The binder covers a mostly helical face of a cullin N-terminal domain-containing protein from an unclassified Monosporascus, a surface where aliphatic and aromatic side chains mingle with arginines and a few acidic residues. The binder is an 89-residue minibinder whose first, third and fourth helices lie against this face.

Target sequence: MRGYNAVFECLIPTRFRNGVEGRELYGRLESYLKGVATTVYKEARDLPDGSIVGFYNEQWDRWNYAAKRNRDLLRYFERHWITREMAVTKQGPSRSDIYEIVDLHMKLWTSTVFEPLQRRLNRSGEEHGIKAKGIDGGSE

Starting binder: METEDIFELIEFIMDFLLFGADAFLKRVKNVSSSDAKILISAYKSFKKALEKFSKSSDSDDDDSDDPRFFFVLIKYISKAIKALLRRRR

Here is the predicted structure of the unmutated complex.
């Protein structure tokens, strides 16, 4: 199994040695997830009030599932680059905010999907008796 | 091998995880219906394998950085994508 990191050897030893490609990967990840969340928001925005909570909850279930799977997919990157960058950020003021993979997903969902729709989700939930699922574990 | 190819592969896998095979297939141009079925089946197998790995990495016995499963999973998806692009020619 010593050759088991062929893909990660491309990702870790050379491409992330100076942190440049690690920061690029993180930025690409953040931009990609922001784009997905924005699409979910735009689609939800155009729905009638009777449909918005159901759609939101379906998309939340996909997002939450994917956050955990994307953490599994990128766990080598998280353990070796993200964790290091988070430690550096905590020591210095004015450093870029770097989040663990699941936390990044939830930050982007909250700011891009939940907060802009919150008033409509609350109103529709009261009217139809269906509550919007949340990142705080409210999906139980 | 190239940095951009690696980002593209990661994004393709994420499309599958976030939207399922339908959204992923909309991004892949010129896919026949028979190739689409093969690709959907490959991605379903990949998703199942990743879920299995997630459950076994809850244990602390061998470090959750066992790259053997990532190596197999990424190679499997790369192989499926390369086969699809080869048929595009």
């Amino acid at each position: 199994m010593r050759g088991y990191n062929a893909v990660f050897e491309c990702l870790i030893p050379t491409r992330f040695r100076n942190g440049v490609e690690g920061r690029e990967l993180y930025g690409r990840l953040e931009s990609y997830l922001k784009g997905v969340a924005t699409t979910v928001y735009k689609e939800a925005r155009d729905l009638p009030d009777g449909s918005i909570v159901g759609f939101y909850n379906e998309q939340w279930d996909r997002w939450n599932y994917a956050a955990k799977r994307n953490r599994d997919l990128l766990r080598y990157f998280e353990r070796h680059w993200i964790t290091r960058e988070m430690a550096v950020t905590k020591q210095g003021p004015s450093r870029s905010d770097i989040y663990e993979i699941v936390d990044l997903h939830m930050k982007l969902w909250t700011s891009t999907v939940f907060e802009p729709l919150q008033r409509r989700l609350n109103r529709s939930g009261e009217e139809h008796g269906i509550k919007a699922k949340g990142i705080d574990g409210g999906s139980e | 091998m190239e940095t951009e190819d690696i980002f593209e592969l990661i994004e393709f896998i994420m499309d599958f995880l976030l939207f399922g095979a339908d959204a992923f297939l909309k991004r892949v141009k010129n896919v026949s219906s028979s190739d689409a079925k093969i690709l959907i089946s490959a991605y379903k197998s990949f998703k199942k394998a990743l879920e299995k790995f997630s459950k076994s990495s809850d244990s602390d016995d061998d470090d959750s950085d066992d790259p053997r499963f990532f190596f197999v999973l990424i190679k499997y998806i790369s192989k499926a994508i390369k086969a699809l692009l080869r048929r595009r020619r």

Every structure here is a model, and computation rather than experiment decides whether a mutation strengthens binding, weakens it or leaves it alone. Each candidate carries mutations in the binder and is compared with the parent, the best design so far.

What does Phe7Asn+Phe53Trp+Ser64Asn do to the starting design? The candidate scores below it. In the parent, the binder's Phe7, in the first helix, rests against the target's Glu24, Leu25 and Arg28, while its Phe53 meets the target's Arg75 and its Ser64 hydrogen-bonds to Arg75 and Arg79. The candidate cannot be placed reliably, so its contacts are unknown. Trading a ring for a small amide at position 7 may be costly, but the mutations cannot be separated.

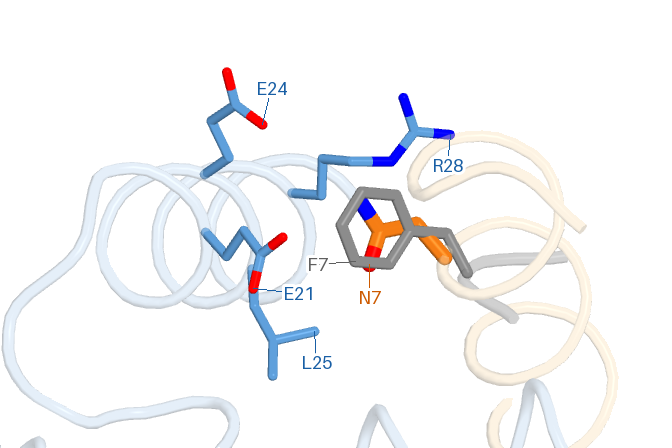
Phe7Asn near the target's Glu21, Glu24, Leu25 and Arg28, with the old side chain gray, the new one orange and target residues blue. Throughout, dashed lines are the polar contacts of just the one model drawn; the description keeps to bonds found in a majority of the models.

How does Glu2Gly+Met14Val fare? It is predicted to weaken binding. The binder's Glu2 only grazes the target's Arg15, whereas Met14 reaches from the first helix to the target's Leu29, Tyr32 and Asn70. The new complex is too uncertain to interpret, though a short, branched valine would plausibly fall short of methionine's reach.

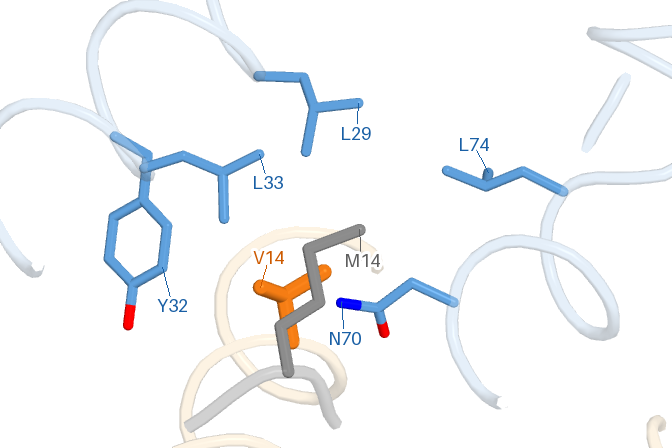
Met14Val with the target's Leu29, Tyr32, Leu33 and Asn70.

Does Glu2Gln+Phe70Ala make a difference? It scores about level with the parent, which stays. The binder's Gln2 finds no lasting partner. In the fourth helix, Phe70 lies against the target's Asp72 and Arg75, and alanine merely brushes the target's Ile12. The binder's Ile74 picks up the target's Tyr4, which may offset the missing ring.

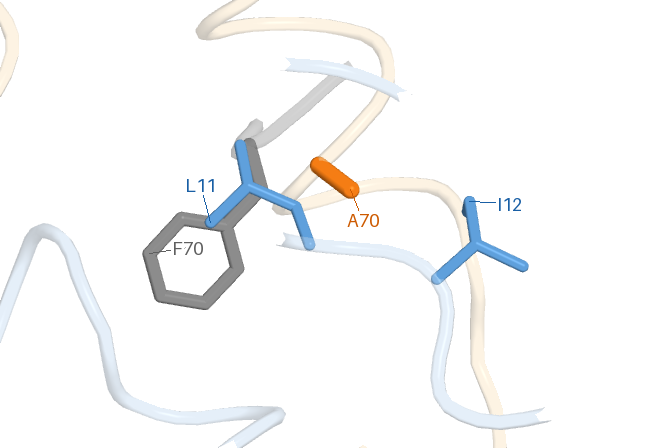
Phe70Ala with the target's Leu11 and Ile12, the old binder overlaid on the new pose.

What about Leu18Asn+Ile74Leu? Predicted binding is essentially unchanged, and neither mutation is kept. The binder's Leu18 nestles among the target's Tyr32, Val36, Trp63 and Ala66. Asparagine retains only Ala66 but hydrogen-bonds to the target's Asn70, perhaps making up for the lost nonpolar contact. The binder's residue 74 switches from the target's Val7 to Phe8.

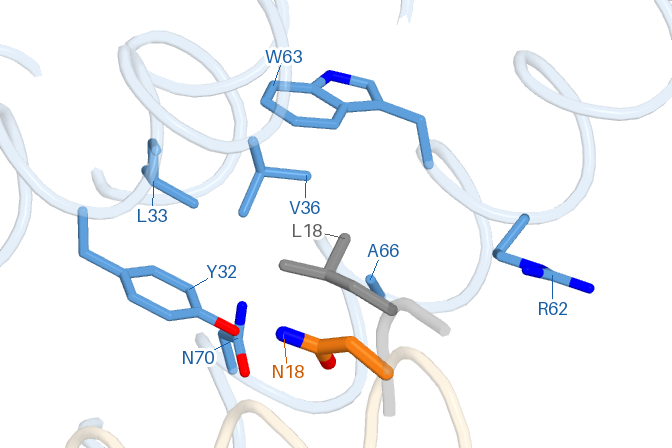
Leu18Asn with the target's Tyr32, Val36, Trp63, Ala66 and Asn70.

Does Phe69Met, in the fourth helix, change anything? It scores much the same as the parent and is set aside. Neither side chain engages the target consistently, and the loss of a hydrogen bond from the binder's Ser57 to the target's Arg75 has no evident cost.

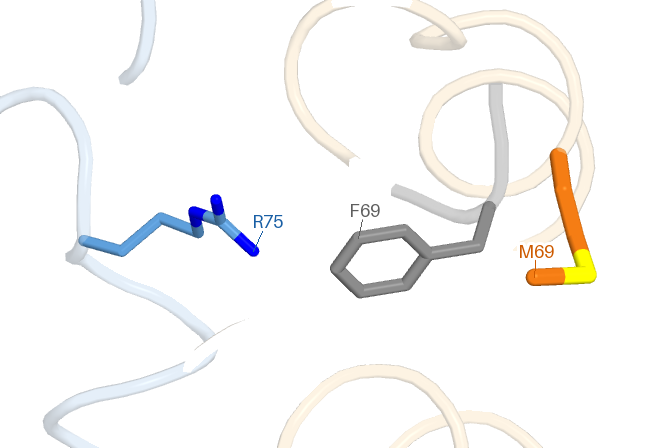
Phe69Met with the target's Arg75.

Where does Asp15Asn+Ser57Asn land? It scores below the parent. The binder's Asp15 sits against the target's Tyr32 and hydrogen-bonds to it, while Ser57, in the third helix, bonds to the target's Arg75. An amide accepts hydrogen bonds less strongly than a carboxylate, which could matter at Tyr32, but no dependable model of the new complex supports that guess.

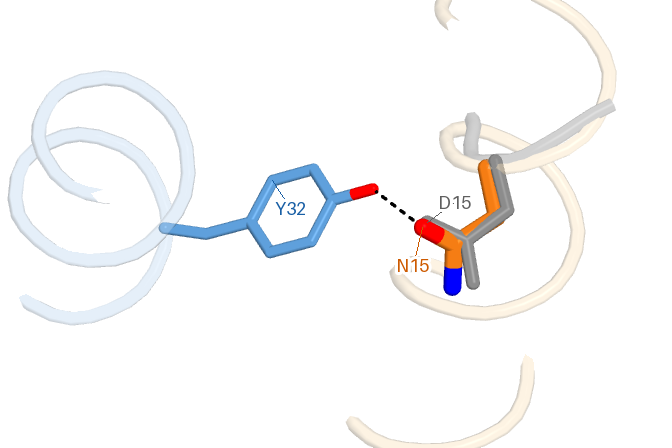
Asp15Asn with the target's Tyr32.

What follows from Leu17Phe+Glu51Asp? The candidate is predicted to bind more tightly and becomes the parent. In the first helix, Leu17 touches just the target's Arg69, whereas phenylalanine spans Ala66, Arg69 and Leu73. The shorter Asp51, in the third helix, gives up glutamate's hydrogen bond to the target's Tyr65, and the binder's Ser54 and Ser57 lose hydrogen bonds too. The ring's wider nonpolar coverage probably outweighs these losses, though it is not tested alone.

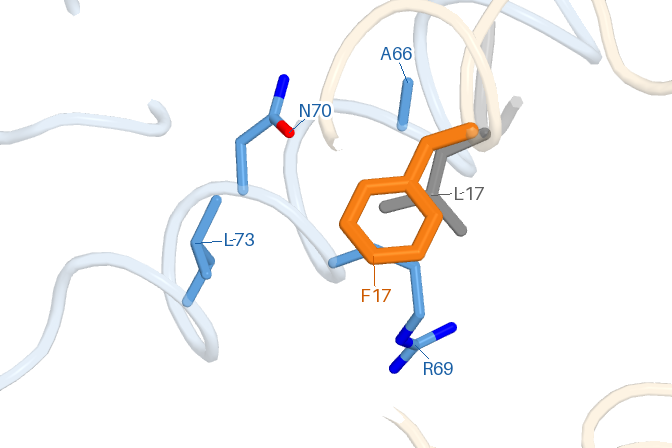
Leu17Phe with the target's Ala66, Arg69, Asn70 and Leu73.

How does Phe7Tyr+Lys47Glu+Asp51Ile compare? It scores above the parent, and all three mutations are carried forward. The binder's Tyr7 keeps the ring against the target's Glu24, Leu25 and Arg28. Positions 47 and 51, both idle in this parent, now engage: Glu47 hydrogen-bonds to the target's Tyr65, and Ile51 leans on Arg69, whose long stem offers nonpolar surface. The binder also shifts, bringing its Leu50 onto the target's Asp72 and Leu73 and breaking the salt bridge from its Glu11 to the target's Arg28. A better-seated third helix may explain the gain.

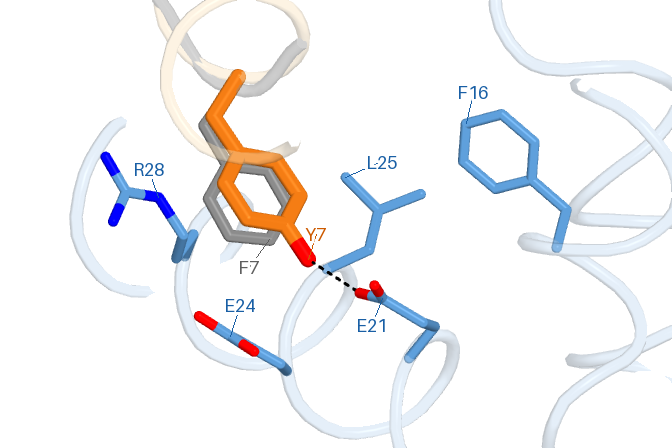
Phe7Tyr with the target's Glu21, Glu24, Leu25 and Arg28.

What is the effect of Phe53Trp+Lys82Ile? The pair is predicted to strengthen binding, making this the new parent. Neither old side chain holds a consistent contact by this stage. The binder's larger Trp53 reaches the target's Arg75 and Tyr76, and Ile82, in the fourth helix, meets the target's Tyr4. An indole suits both an arginine's flat charged group and a neighboring ring, although either mutation could be responsible. Tryptophan at 53 is therefore an unlikely culprit in the first candidate.

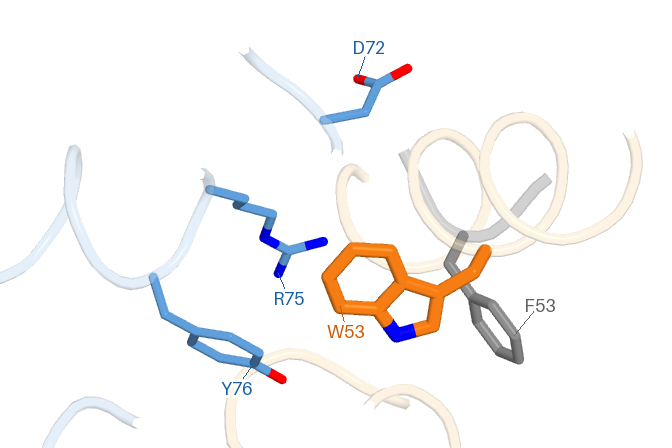
Phe53Trp with the target's Asp72, Arg75 and Tyr76.

How does Thr3Lys+Met14Ile turn out? It scores far below the parent. The binder's Lys3 forms a salt bridge with the target's Glu24, which threonine hardly reaches. But Ile14, while keeping the target's Tyr32 and Asn70, loses Leu29. The binder's nearby Asp15 and Leu18 each lose an interaction with Tyr32, and its Asp65 parts from the target's Arg79. Branching close to the backbone may stop isoleucine from reaching as deep as methionine.

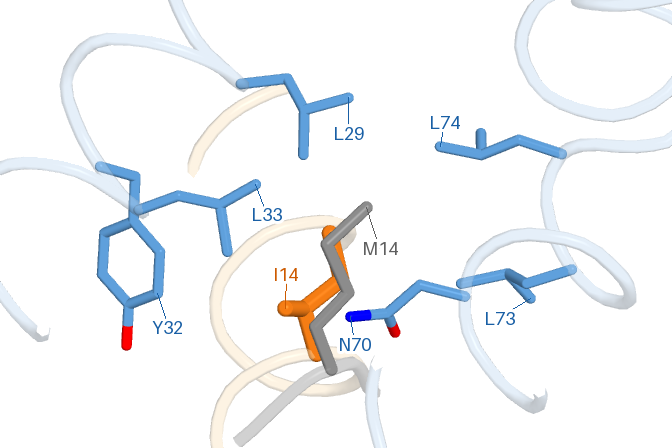
Met14Ile with the target's Leu29, Tyr32, Leu33 and Asn70.

And what happens with Met14Ile+Asp65Glu+Ile74Leu? This candidate is predicted to bind far more weakly. The binder's Ile14 again misses the target's Leu29. In the loop before the fourth helix, Glu65 fails to reproduce aspartate's salt bridge with the target's Arg79, and Leu74 keeps the target's Val7 and Leu11 but drops Phe8. Any of these could contribute, yet Met14Ile is common to both large declines, which makes it the leading suspect.

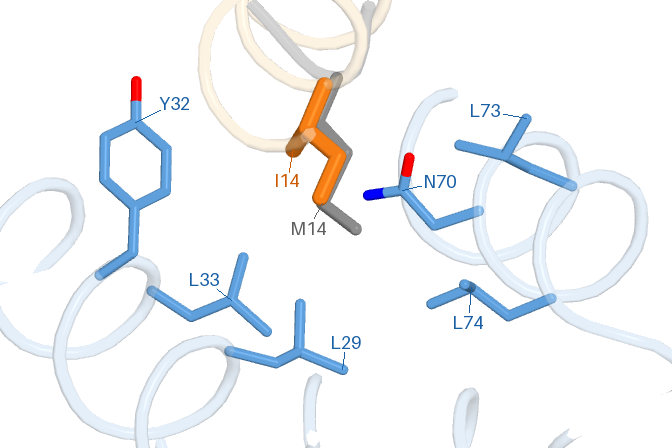
Met14Ile with the target's Leu29, Tyr32, Asn70 and Leu73.

What comes of Glu11Gln+Ser57Glu+Ser64Asp? Together they are predicted to weaken binding. In this parent the binder's Glu11 again pairs with the target's Arg28, and neutral glutamine forfeits that bridge while staying against Tyr32. The binder's Glu57 replaces serine's hydrogen bonds to the target's Arg75 with a salt bridge, and Asp64 loses serine's faint contact. The new charge pair apparently does not cover the losses.

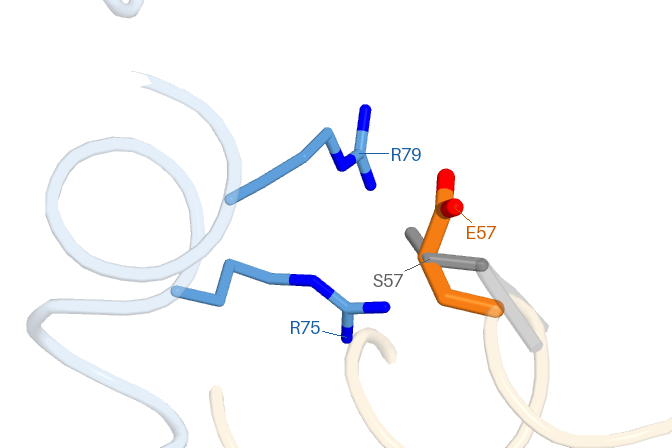
Ser57Glu with the target's Arg75 and Arg79.

What does Thr3Lys do by itself? It scores below the parent. The lysine forms salt bridges with the target's Glu21 and Glu24, but the binder's Met1, Leu9 and Ile74 lose the target's Gly3, Val7 and Leu11, respectively. Surface charge pairs compete with water and may be worth less than that packing. The decline is milder than with Thr3Lys+Met14Ile, suggesting that the isoleucine does harm of its own.

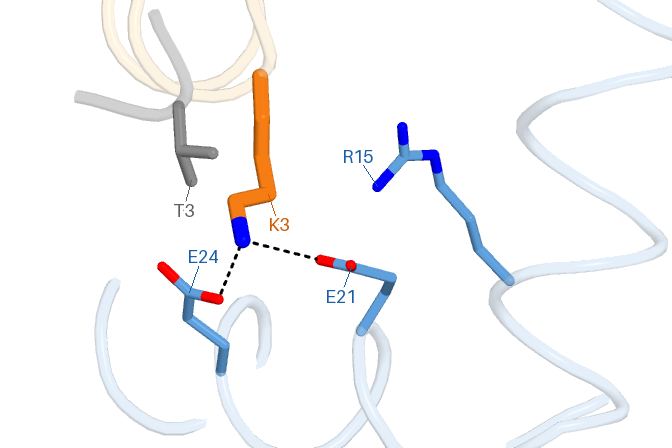
Thr3Lys with the target's Arg15, Glu21 and Glu24.

How does the design respond to Ile6Tyr+Gly20Glu? Binding is predicted to weaken greatly. The binder's Ile6, in the first helix, fits against the target's Ala6, Val7 and Cys10, whereas tyrosine only skims Ala6 and Glu9. Glu20, in a loop, loses glycine's slight contact with the target's Arg62. The binder moves, separating its Trp53 from the target's Arg75 and its Asp65 from Arg79. The ring may be too bulky, or the loop may need glycine's flexibility.

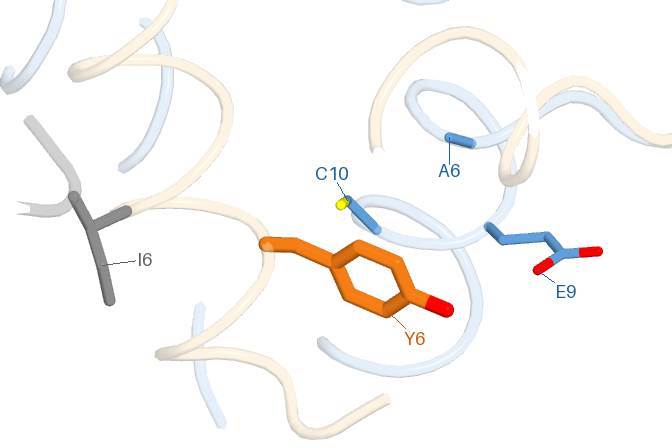
Ile6Tyr with the target's Ala6, Glu9 and Cys10, the old binder overlaid on the new pose.

Where does Glu11Arg+Ser54Asn stand? It is predicted to bind more weakly than the parent. The binder's Arg11 still touches the target's Tyr32, but puts a positive charge beside Arg28, probably turning attraction into repulsion. In the third helix, Asn54 exchanges serine's hydrogen bond to the target's Asp72 for one to Arg75. Both candidates that remove the acid at position 11 decline, though neither isolates it.

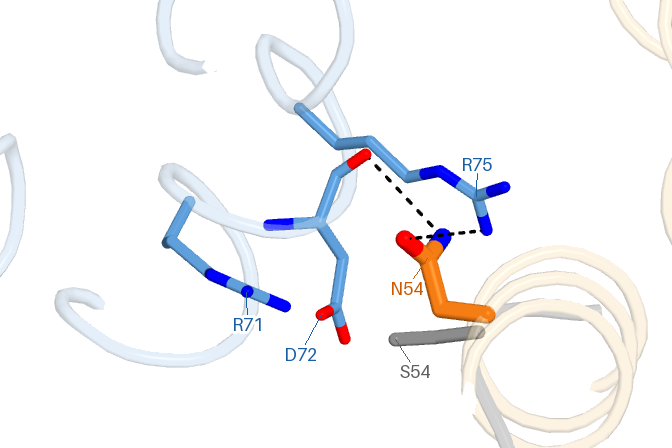
Ser54Asn with the target's Arg71, Asp72 and Arg75.

What results from Ile6Phe+Pro67Ser? The candidate scores below the parent. The binder's Phe6 reaches the target's Cys10 and Leu11 but abandons Ala6 and Val7, again suggesting that a ring fits less well than isoleucine. Ser67 loses proline's light contact with the target's Ile12 and Tyr76. It may also loosen its loop, since the binder's Asp65 lets go of the target's Arg79, and its Phe70 of Leu73 and Tyr76.

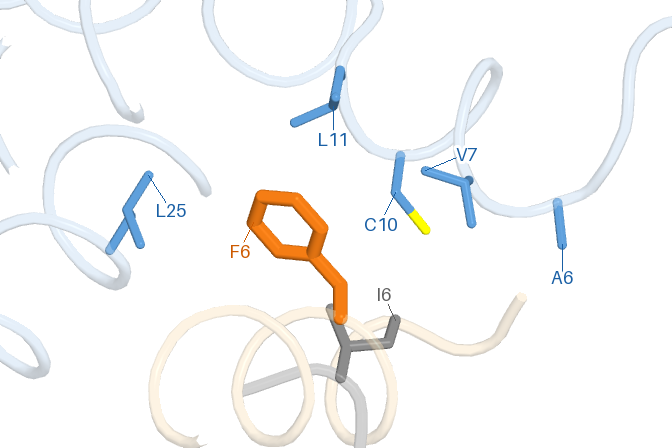
Ile6Phe with the target's Ala6, Val7, Cys10 and Leu11.

What does Phe71Arg bring to the fourth helix? It is predicted to strengthen binding and is kept. Like phenylalanine, the arginine lies against the target's Phe8, but it also hydrogen-bonds to the target's Asn5. The binder's Asp65 gains a hydrogen bond to the target's His80, while its Ile82 leaves Tyr4. This lone mutation earns the credit, probably because its long stem preserves the packing while its tip finds a polar partner.

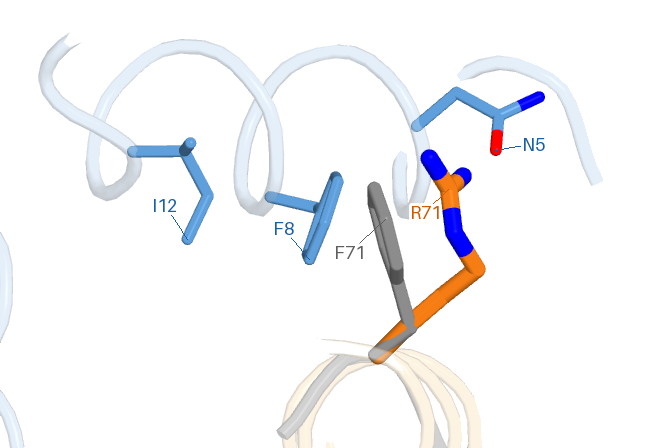
Phe71Arg with the target's Asn5, Phe8 and Ile12.

That candidate is the best overall, scoring far above the start with a confidently modelled interface. Relative to the starting binder, it carries Phe7Tyr+Leu17Phe+Lys47Glu+Glu51Ile+Phe53Trp+Phe71Arg+Lys82Ile.

Final binder: METEDIYELIEFIMDFFLFGADAFLKRVKNVSSSDAKILISAYKSFEKALIKWSKSSDSDDDDSDDPRFFRVLIKYISKAIIALLRRRR

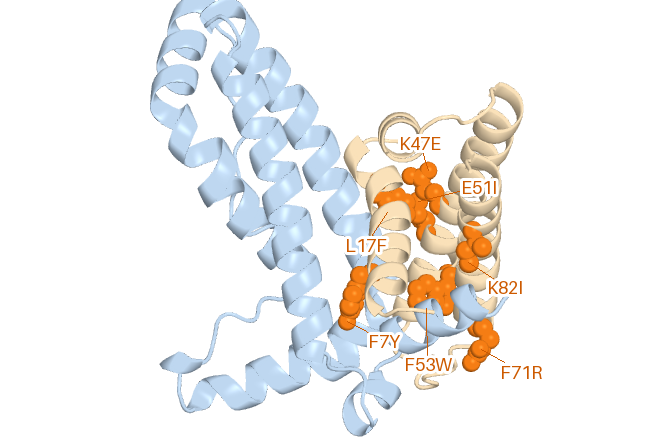
The final complex, with the target pale blue, the binder pale orange and side chains that differ from the start as orange spheres.

On this target, the predictions favor a binder whose first helix supplies closely fitted nonpolar side chains: isoleucine at 6 against the target's Ala6, Val7 and Cys10, a ring at 7 against Leu25 and Arg28, unbranched methionine at 14 reaching Leu29, and phenylalanine at 17 over Ala66 and Arg69. Acids at binder positions 11 and 15 suit the neighborhood of the target's Arg28 and Tyr32.

Further along the binder, they favor Glu47 for the target's Tyr65, Ile51 for Arg69, Trp53 for Arg75 and Tyr76, Asp65 for Arg79 and His80, and Arg71 for Asn5 and Phe8. Of these, only Arg71 is tested alone. Binder positions 18, 69 and 70 appear tolerant, at least in the starting design.

The predictions argue against lysine at binder position 3 and, from combined mutations, against valine or isoleucine at 14, rings at 6, asparagine at 7 and a positive charge at 11. Above all, they favor keeping the nonpolar fit intact, since no candidate that gains a salt bridge at position 3 or 57 scores above its parent.